The binder, a nanobody, covers a mostly helical face of a bacteriocin immunity protein from Companilactobacillus, along with a loop between helices and the C-terminal tail.

Target sequence: MNRTDYEQVFEVVDDMYNSLSKNPDSDPDVLKVLITAATYLNNKKSSPQIIASKTVNGIMLANASNKTKLDQDNWNRLKQLLEFAKNGGPMNPTDFRAQF

Starting nanobody: QVQLVESGGGLVQAGGSLRLSCAASGSTSGIMMMGWYRQAPGKQRELVAAINIISYATYADSVKGRFTISRGNAKNTVYLQMNSLSVEDTAVYYCAAASAYKDPSGYYYFSLVYWGQGTQVTVSS

Modelled complex:
Amino acid sequence: MNRTDYEQVFEVVDDMYNSLSKNPDSDPDVLKVLITAATYLNNKKSSPQIIASKTVNGIMLANASNKTKLDQDNWNRLKQLLEFAKNGGPMNPTDFRAQF
Amino acid sequence: QVQLVESGGGLVQAGGSLRLSCAASGSTSGIMMMGWYRQAPGKQRELVAAINIISYATYADSVKGRFTISRGNAKNTVYLQMNSLSVEDTAVYYCAAASAYKDPSGYYYFSLVYWGQGTQVTVSS
């Protein structure tokens, strides 16, 4: 039985939050973005693709200002969210060869 | 190395519109977000709008509903359509691009590493 798209995206968001919240140097704005995403996924406020897109954009903007360190696992989770937002399936991270 | 070239600034009457353009050239494959910042005299630079590589846009509250950021067909170009301009929008507008990099300790950062020269927008009453 396949998990719903909401459940798949929630798992990635929750894993990222739990990982980052253990580091006292994590940017509270990034943690807030993740909490907001989890809430929206639980409430089904919008599609999982829209929520993933908002989450990636929010993390990138916060990180660009205040630099949150992302270890390899959390970098891969960010890429999973981005790939899901593009294609609807947070499987393995794909190469970021898309051109801006 | 990325170069950003802005165009489209100028003088406009309050209530009017302008469209800013920014073209990125060089090694653009690492860019994950492009955006517009502005700085009025004596003020701190502030985010206006940003758009990521999947075309999802974020706006400052002060410009929501009036400004629209978009990506061009060529993908290395972003536009800022500015409508309903007021004197408070007077500023130098800078195109910016963010890339990810990995530090020697193995952690990833995003950084606004590329900036344009700026284009002046002046709104007269």
């Amino acid at each position: 039985m396949n998990r719903t798209d909401y459940e798949q995206v929630f798992e990635v968001v929750d894993d990222m939050y739990n990982s980052l919240s253990k580091n006292p140097d994590s940017d509270p704005d990034v943690l807030k973005v993740l909490i907001t995403a989890a809430t929206y996924l639980n409430n089904k406020k919008s599609s999982p693709q829209i929520i993933a897109s908002k989450t990636v954009n929010g993390i990138m903007l916060a990180n660009a200002s205040n630099k949150t360190k992302l270890d390899q696992d959390n970098w891969n989770r960010l890429k999973q969210l981005l790939e899901f937002a593009k294609n609807g399936g947070p499987m393995n991270p794909t190469d970021f060869r898309a051109q801006f | 190395q990325v170069q950003l070239v802005e165009s489209g600034g100028g003088l406009v009457q309050a209530g009017g519109s302008l469209r800013l353009s920014c073209a990125a050239s060089g090694s653009t494959s690492g860019i994950m977000m492009m955006g517009w910042y502005r700085q009025a005299p004596g003020k701190q630079r502030e985010l206006v709008a940003a758009i990521n590589i999947i075309s999802y846009a974020t706006y400052a509250d002060s410009v929501k509903g009036r400004f629209t950021i978009s990506r061009g067909n060529a993908k290395n170009t972003v536009y800022l359509q500015m409508n309903s301009l007021s004197v408070e929008d007077t500023a130098v507008y800078y195109c910016a691009a963010a890339s990810a990099y990995k530090d020697p300790s193995g952690y990833y950062y995003f950084s606004l590493v590329y900036w344009g020269q700026g284009t002046q927008v002046t709104v007269s009453s």

Every statement about binding here comes from a prediction, and the structures too are computed rather than measured. Numbering runs sequentially along each chain, not by an antibody scheme, and residues belong to the binder unless marked as the target's. Each variant is compared with its parent, the best design so far.

## Variant 1

What does p.Ala57Pro do in CDR2?

It is predicted to boost binding and is carried forward. Alanine and proline both only graze target Asn57, so contacts do not explain the gain. Proline may steady the loop by restricting its backbone.

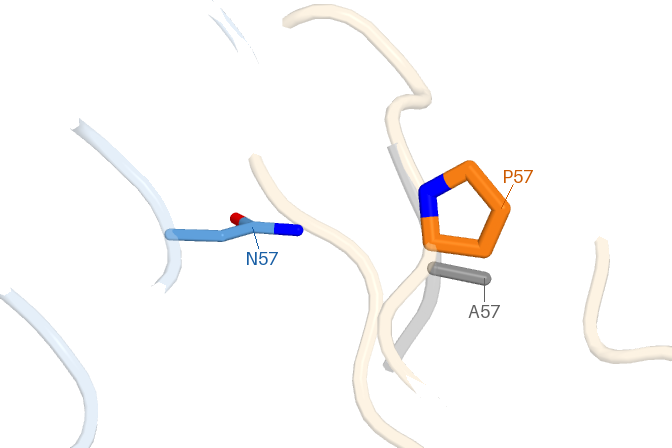
The p.Ala57Pro site beside target Asn57, with the old side chain gray, the new one orange and the target blue. Here and below, any dashes link polar atoms that lie close in one sampled model; only those that persist from model to model count as bonds in the text.

## Variant 2

How does p.Ser29Gln + p.Asn52Tyr, spanning CDR1 and CDR2, fare?

This variant is predicted to bind far more weakly and is dropped. Position 29 has no stable contact either way. Tyr52 lies against target Val56, Asn57 and Met60 but loses asparagine's hydrogen bond to target Asn57. Packing by Ile31, Met33 and Tyr56 also suffers, suggesting that the ring crowds the interface.

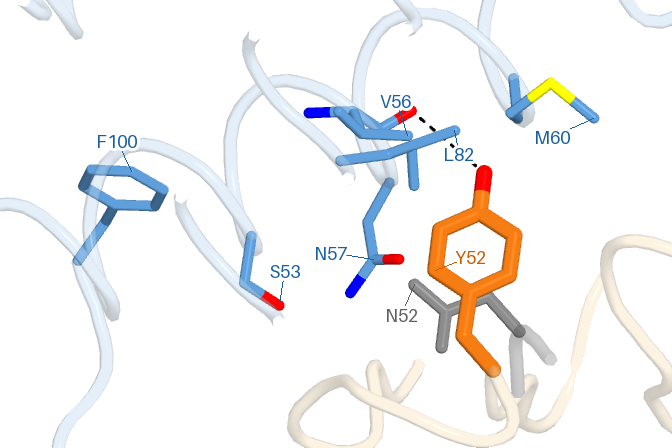
The p.Asn52Tyr site with target Val56, Asn57 and Met60.

## Variant 3

What follows from p.Asn52Gln + p.Asp103Tyr, in CDR2 and CDR3?

The pair is predicted to be very harmful, so the parent stays. In the parent, Asn52 hydrogen-bonds to target Asn57 and Asp103 forms a salt bridge with target Lys69. Tyrosine cannot supply that charge, but the variant could not be placed reliably on the target, leaving its contacts unknown.

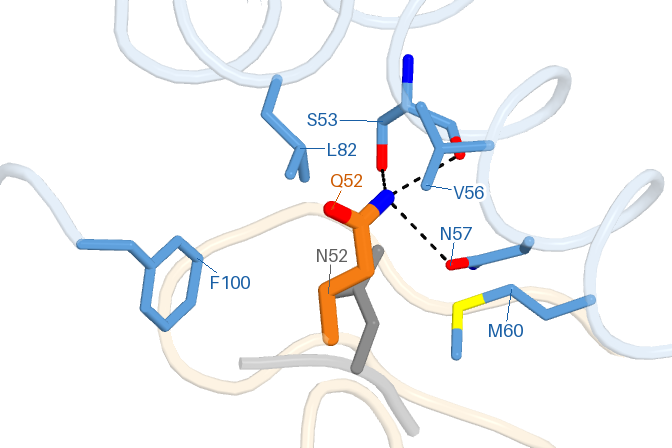
The p.Asn52Gln site with target Ser53, Asn57 and Met60.

## Variant 4

How does p.Tyr56Phe + p.Val113Asp compare with the parent?

It is predicted to bind more tightly and becomes the parent. In CDR2, Phe56 preserves tyrosine's packing against target Ser53 and Lys54 and its backbone hydrogen bond to target Asn57, so the hydroxyl seems dispensable. Position 113 in CDR3 makes no lasting contact before or after, while Tyr107 newly meets target Leu70. Neither substitution can be credited alone.

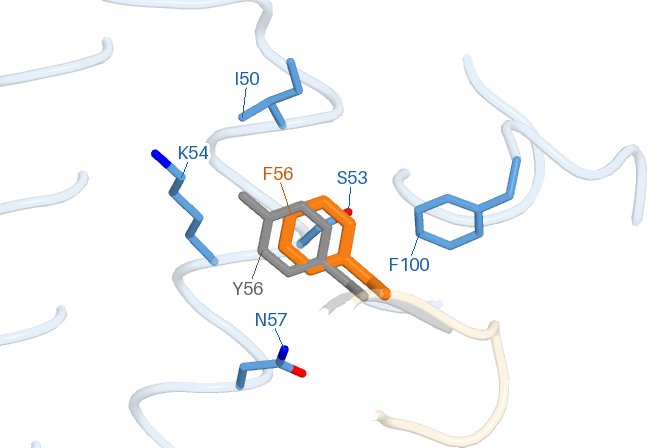
The p.Tyr56Phe site with target Ser53, Lys54 and Asn57.

## Variant 5

What happens when p.Tyr109Arg puts a positive charge in CDR3?

Predicted binding hardly changes, and the parent is retained. Like tyrosine, arginine rests against target Lys69, and it adds a hydrogen bond to the backbone of target Asn66. That gain may be offset by the neighboring positive charges and by losing both the Asp103 salt bridge and the Phe110 backbone bond to target Asn63.

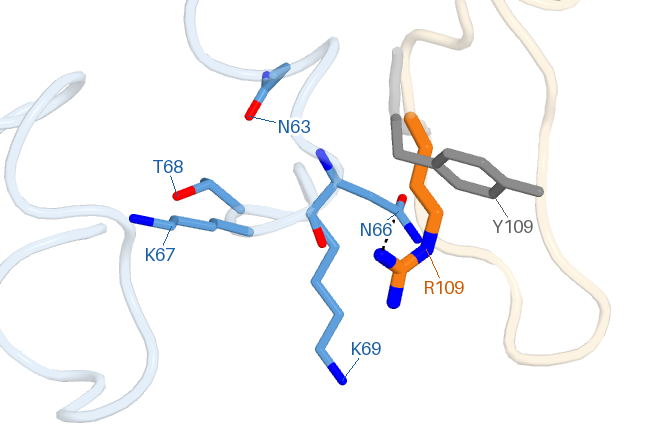
The p.Tyr109Arg site with target Asn66 and Lys69.

## Variant 6

What is the effect of p.Tyr108Trp, next door in CDR3?

It is predicted to be harmless but offers no advantage and is not kept. Tryptophan reproduces tyrosine's backbone pairing with target Leu70, hydrogen bond to target Gln72 and packing against target Gln72 and Trp75, though Tyr107 slips off target Leu70. Either polar aromatic appears to suit this site.

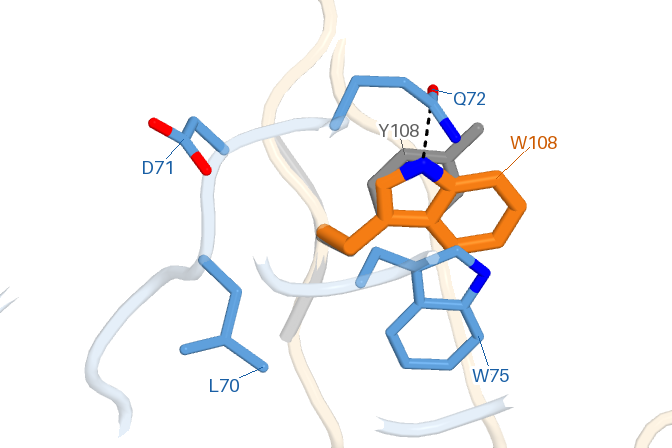
The p.Tyr108Trp site with target Leu70, Gln72 and Trp75.

## Variant 7

Where does p.Phe56Tyr + p.Phe110Leu leave binding?

The variant is predicted to bind about as well as the parent, which stays. Tyr56 matches the contacts of Phe56. In CDR3, Leu110 retains target Met60 and Leu78, gives up target Asn63, Ala64 and Trp75, and gains packing and a backbone bond with target Thr68. The Asp103 salt bridge disappears, but new contacts with target Phe96 and Phe100 may compensate.

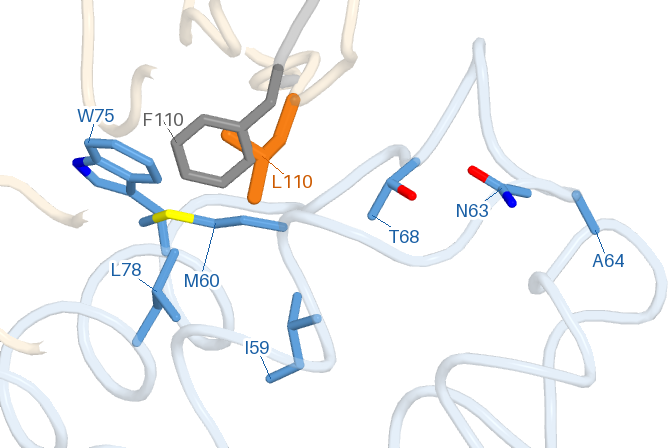
The p.Phe110Leu site with target Met60, Thr68, Trp75 and Leu78.

## Variant 8

How does the interface respond to p.Asn52Asp?

The substitution is predicted to be neutral and is not adopted. Aspartate, close to asparagine in shape, maintains the hydrogen bond and packing with target Asn57, although Ile53 and Tyr107 lose some packing. A short polar side chain seems to fit here, whether neutral or acidic.

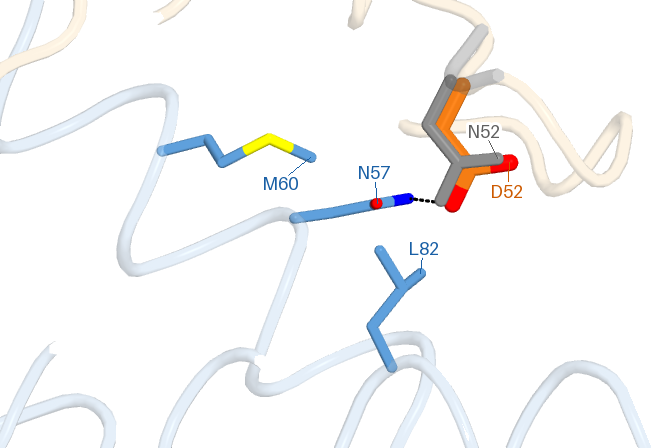
The p.Asn52Asp site with target Asn57, Met60 and Leu82.

## Variant 9

What comes of enlarging CDR2 with p.Ile53Trp + p.Thr58Tyr?

This is predicted to diminish binding sharply, and the parent stands. Trp53 keeps isoleucine's contact with target Leu82 and adds target Met60. Tyr58 stays on target Leu61 but lacks threonine's hydrogen bond to target Asn57. The nanobody shifts and Leu112 leaves target Ala64, perhaps because one or both rings are too bulky.

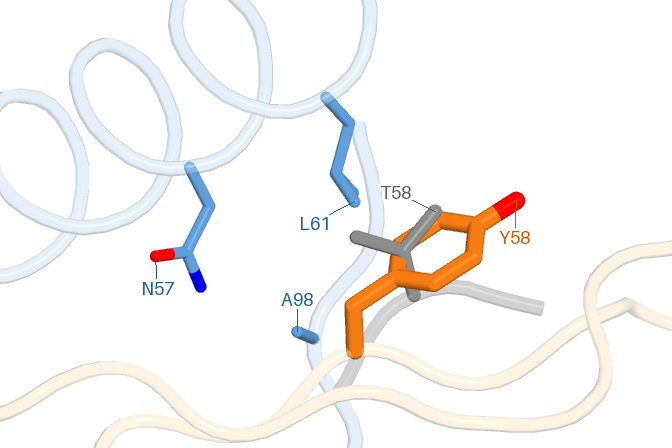
The p.Thr58Tyr site with target Asn57, Leu61 and Ala98.

## Variant 10

What does p.Phe56Tyr + p.Phe110Ala do?

The pair is predicted to be harmless, without displacing the parent. Position 56 holds its contacts, whereas Ala110 retains only target Trp75 from phenylalanine's broad footprint, and the Asp103 salt bridge is lost. Met32 now reaches target Trp75 and Tyr101 hydrogen-bonds to target Lys67, which may make up the difference.

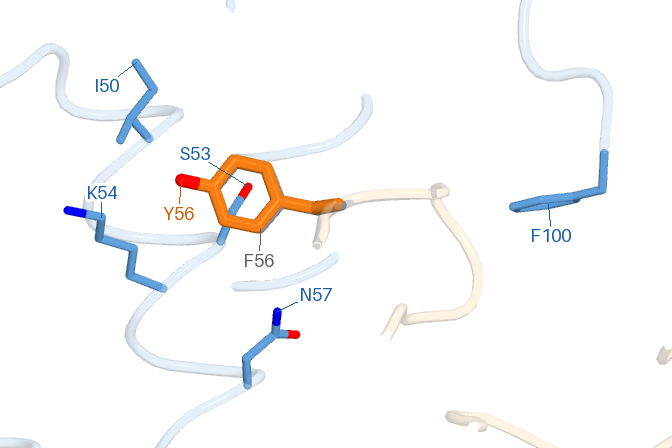
The p.Phe56Tyr site with target Ser53, Lys54 and Asn57.

## Variant 11

How does p.Gly30Asn + p.Ala98Ile, in CDR1 and CDR3, perform?

Together they are predicted to be helpful, and both are carried forward. Position 30 has no stable contact in either form. Ala98 only brushed target Ala64, whereas the larger isoleucine packs against it, taking over from Leu112. Ile51, Ile54 and Arg71 also gain contacts with the target's tail. Better hydrophobic filling is a plausible cause, though neither substitution is tested alone.

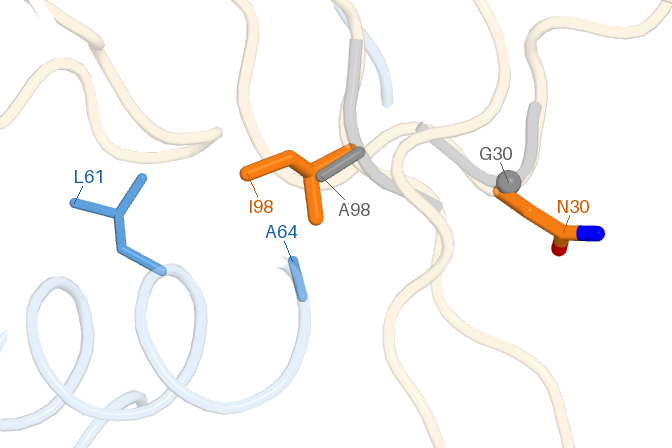
The p.Gly30Asn + p.Ala98Ile sites with target Leu61 and Ala64.

## Variant 12

What is the result of p.Ser29His + p.Asn52Leu?

Much weaker binding is predicted, so the pair is discarded. His29 loses serine's faint touch on target Gln99. Leu52 meets target Val56, Asn57 and Met60, but its side chain cannot hydrogen-bond. The nanobody moves, and Ile31, Met34 and Ile51 all release target Phe100. The resemblance to variant 2 points toward position 52, although position 29 changes in both.

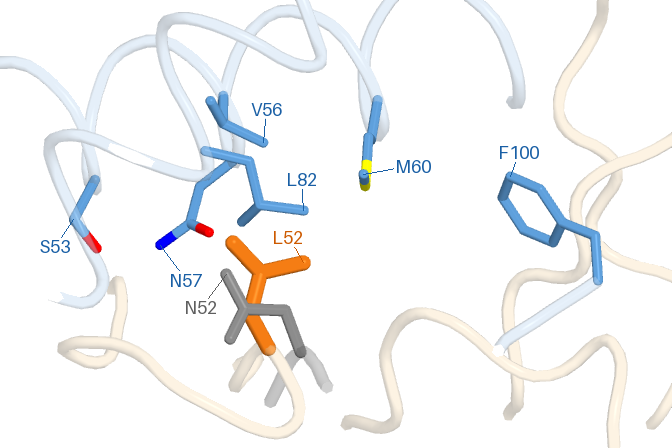
The p.Asn52Leu site with target Val56, Asn57, Met60 and Phe100.

## Variant 13

How does CDR3 take p.Tyr108Asp + p.Leu112Val?

The variant is predicted to bind more weakly and is set aside. Asp108 keeps the backbone bond to target Leu70 and contact with target Trp75, but loses the hydrogen bond and packing with target Gln72. Position 112 only skims target Ala64 either way, so the missing ring is the likelier cause.

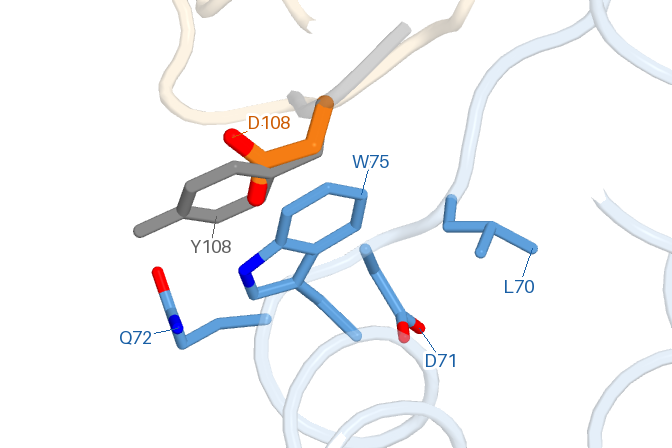
The p.Tyr108Asp site with target Leu70, Gln72 and Trp75.

## Variant 14

What about p.Ile53Thr + p.Ala100Ile, in CDR2 and CDR3?

Binding is predicted to stay roughly level, and the parent remains. Thr53 gives up isoleucine's packing against target Phe96 and Phe100 and scarcely reaches target Leu82. Ile100 sits against target Trp75, as alanine did. Both positions may be tolerant, or their effects may cancel.

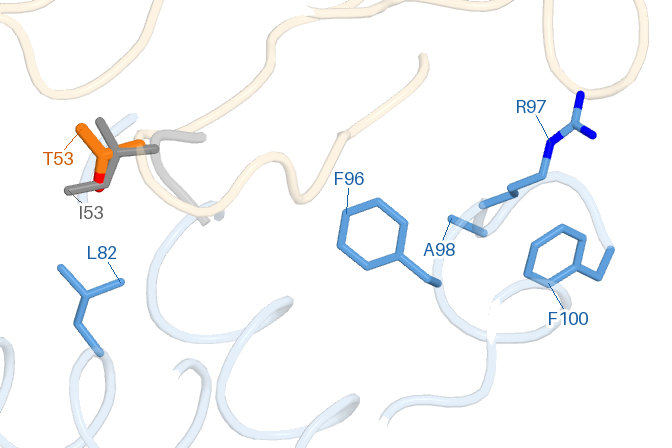
The p.Ile53Thr site with target Leu82, Phe96 and Phe100.

## Variant 15

How does p.Ser29Met + p.Phe56Leu affect the complex?

It is predicted to diminish binding and is not kept. Met29 lacks serine's marginal contact with target Gln99. Leu56 retains target Ser53 and the backbone bond to target Asn57 but misses target Lys54, which a flat ring may cover better. Ile31, Met34 and Ile51 also come away from target Phe100, so the cause is uncertain.

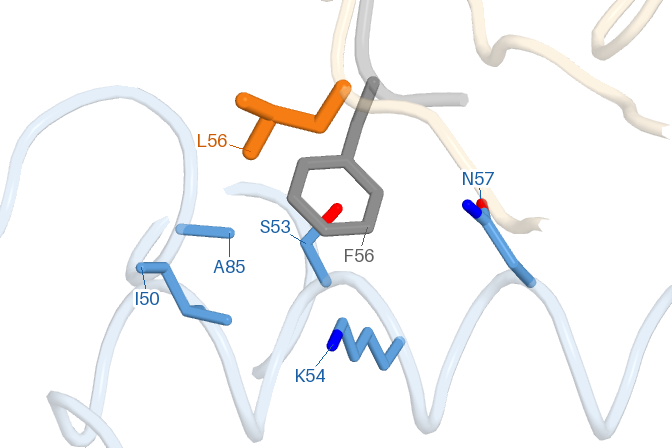
The p.Phe56Leu site with target Ser53, Lys54 and Asn57.

## Variant 16

What happens with p.Ile54Val + p.Tyr101Lys, in CDR2 and CDR3?

The pair is predicted to be harmful, leaving the parent in place. The shorter Val54 still touches target Leu82 and Lys86 but no longer target Ala85 or Phe96, and Arg71 loses its bond to the backbone of target Asp95. Neither residue at 101 makes a steady contact, so reduced packing seems the simpler explanation, though the added charge could contribute.

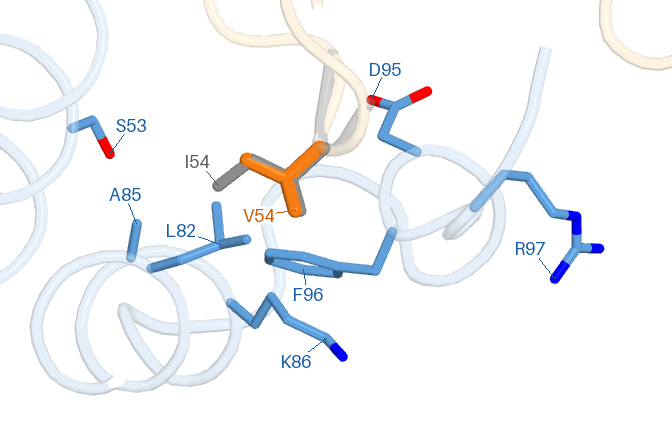
The p.Ile54Val site with target Leu82, Ala85, Lys86 and Phe96.

## The best design and what the target favors

Variant 11 is the best overall. It carries p.Gly30Asn + p.Tyr56Phe + p.Ala57Pro + p.Ala98Ile + p.Val113Asp and is predicted to bind far more tightly than the start, with a confidently modelled interface.

Its sequence: QVQLVESGGGLVQAGGSLRLSCAASGSTSNIMMMGWYRQAPGKQRELVAAINIISFPTYADSVKGRFTISRGNAKNTVYLQMNSLSVEDTAVYYCAAISAYKDPSGYYYFSLDYWGQGTQVTVSS

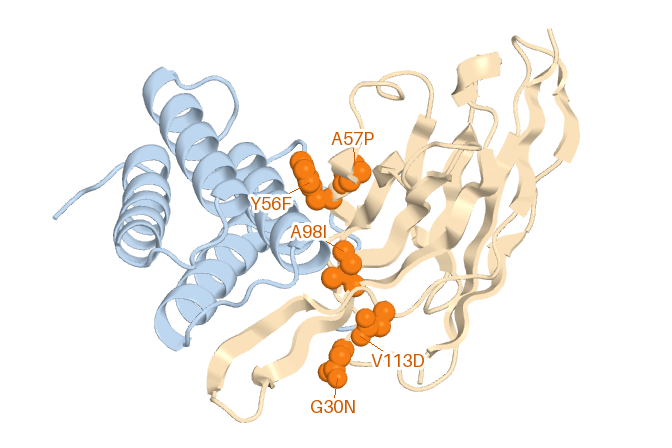
The whole final complex, with the target pale blue, the binder pale orange and side chains that differ from the start as orange spheres.

The predictions favor short hydrogen-bonding partners for target Asn57: asparagine or aspartate at binder position 52, and threonine at 58. Around them, they favor an aromatic ring at 56 against target Ser53 and Lys54, and tyrosine or tryptophan at 108 against target Gln72 and Trp75. Hydrophobic packing completes the modelled interface, with Ile54 at target Ala85 and Phe96, Ile98 at target Ala64, and Ile31, Met34 and Ile51 around target Phe100. Proline at 57 is the only predicted gain isolated by a single substitution, while position 110 accepts smaller nonpolar residues despite its extensive contacts.

The predictions argue against larger side chains at 52, bulky rings at 53 and 58 together, and shrinking 54, 56 or 108, although each of these cautions is inferred from paired substitutions.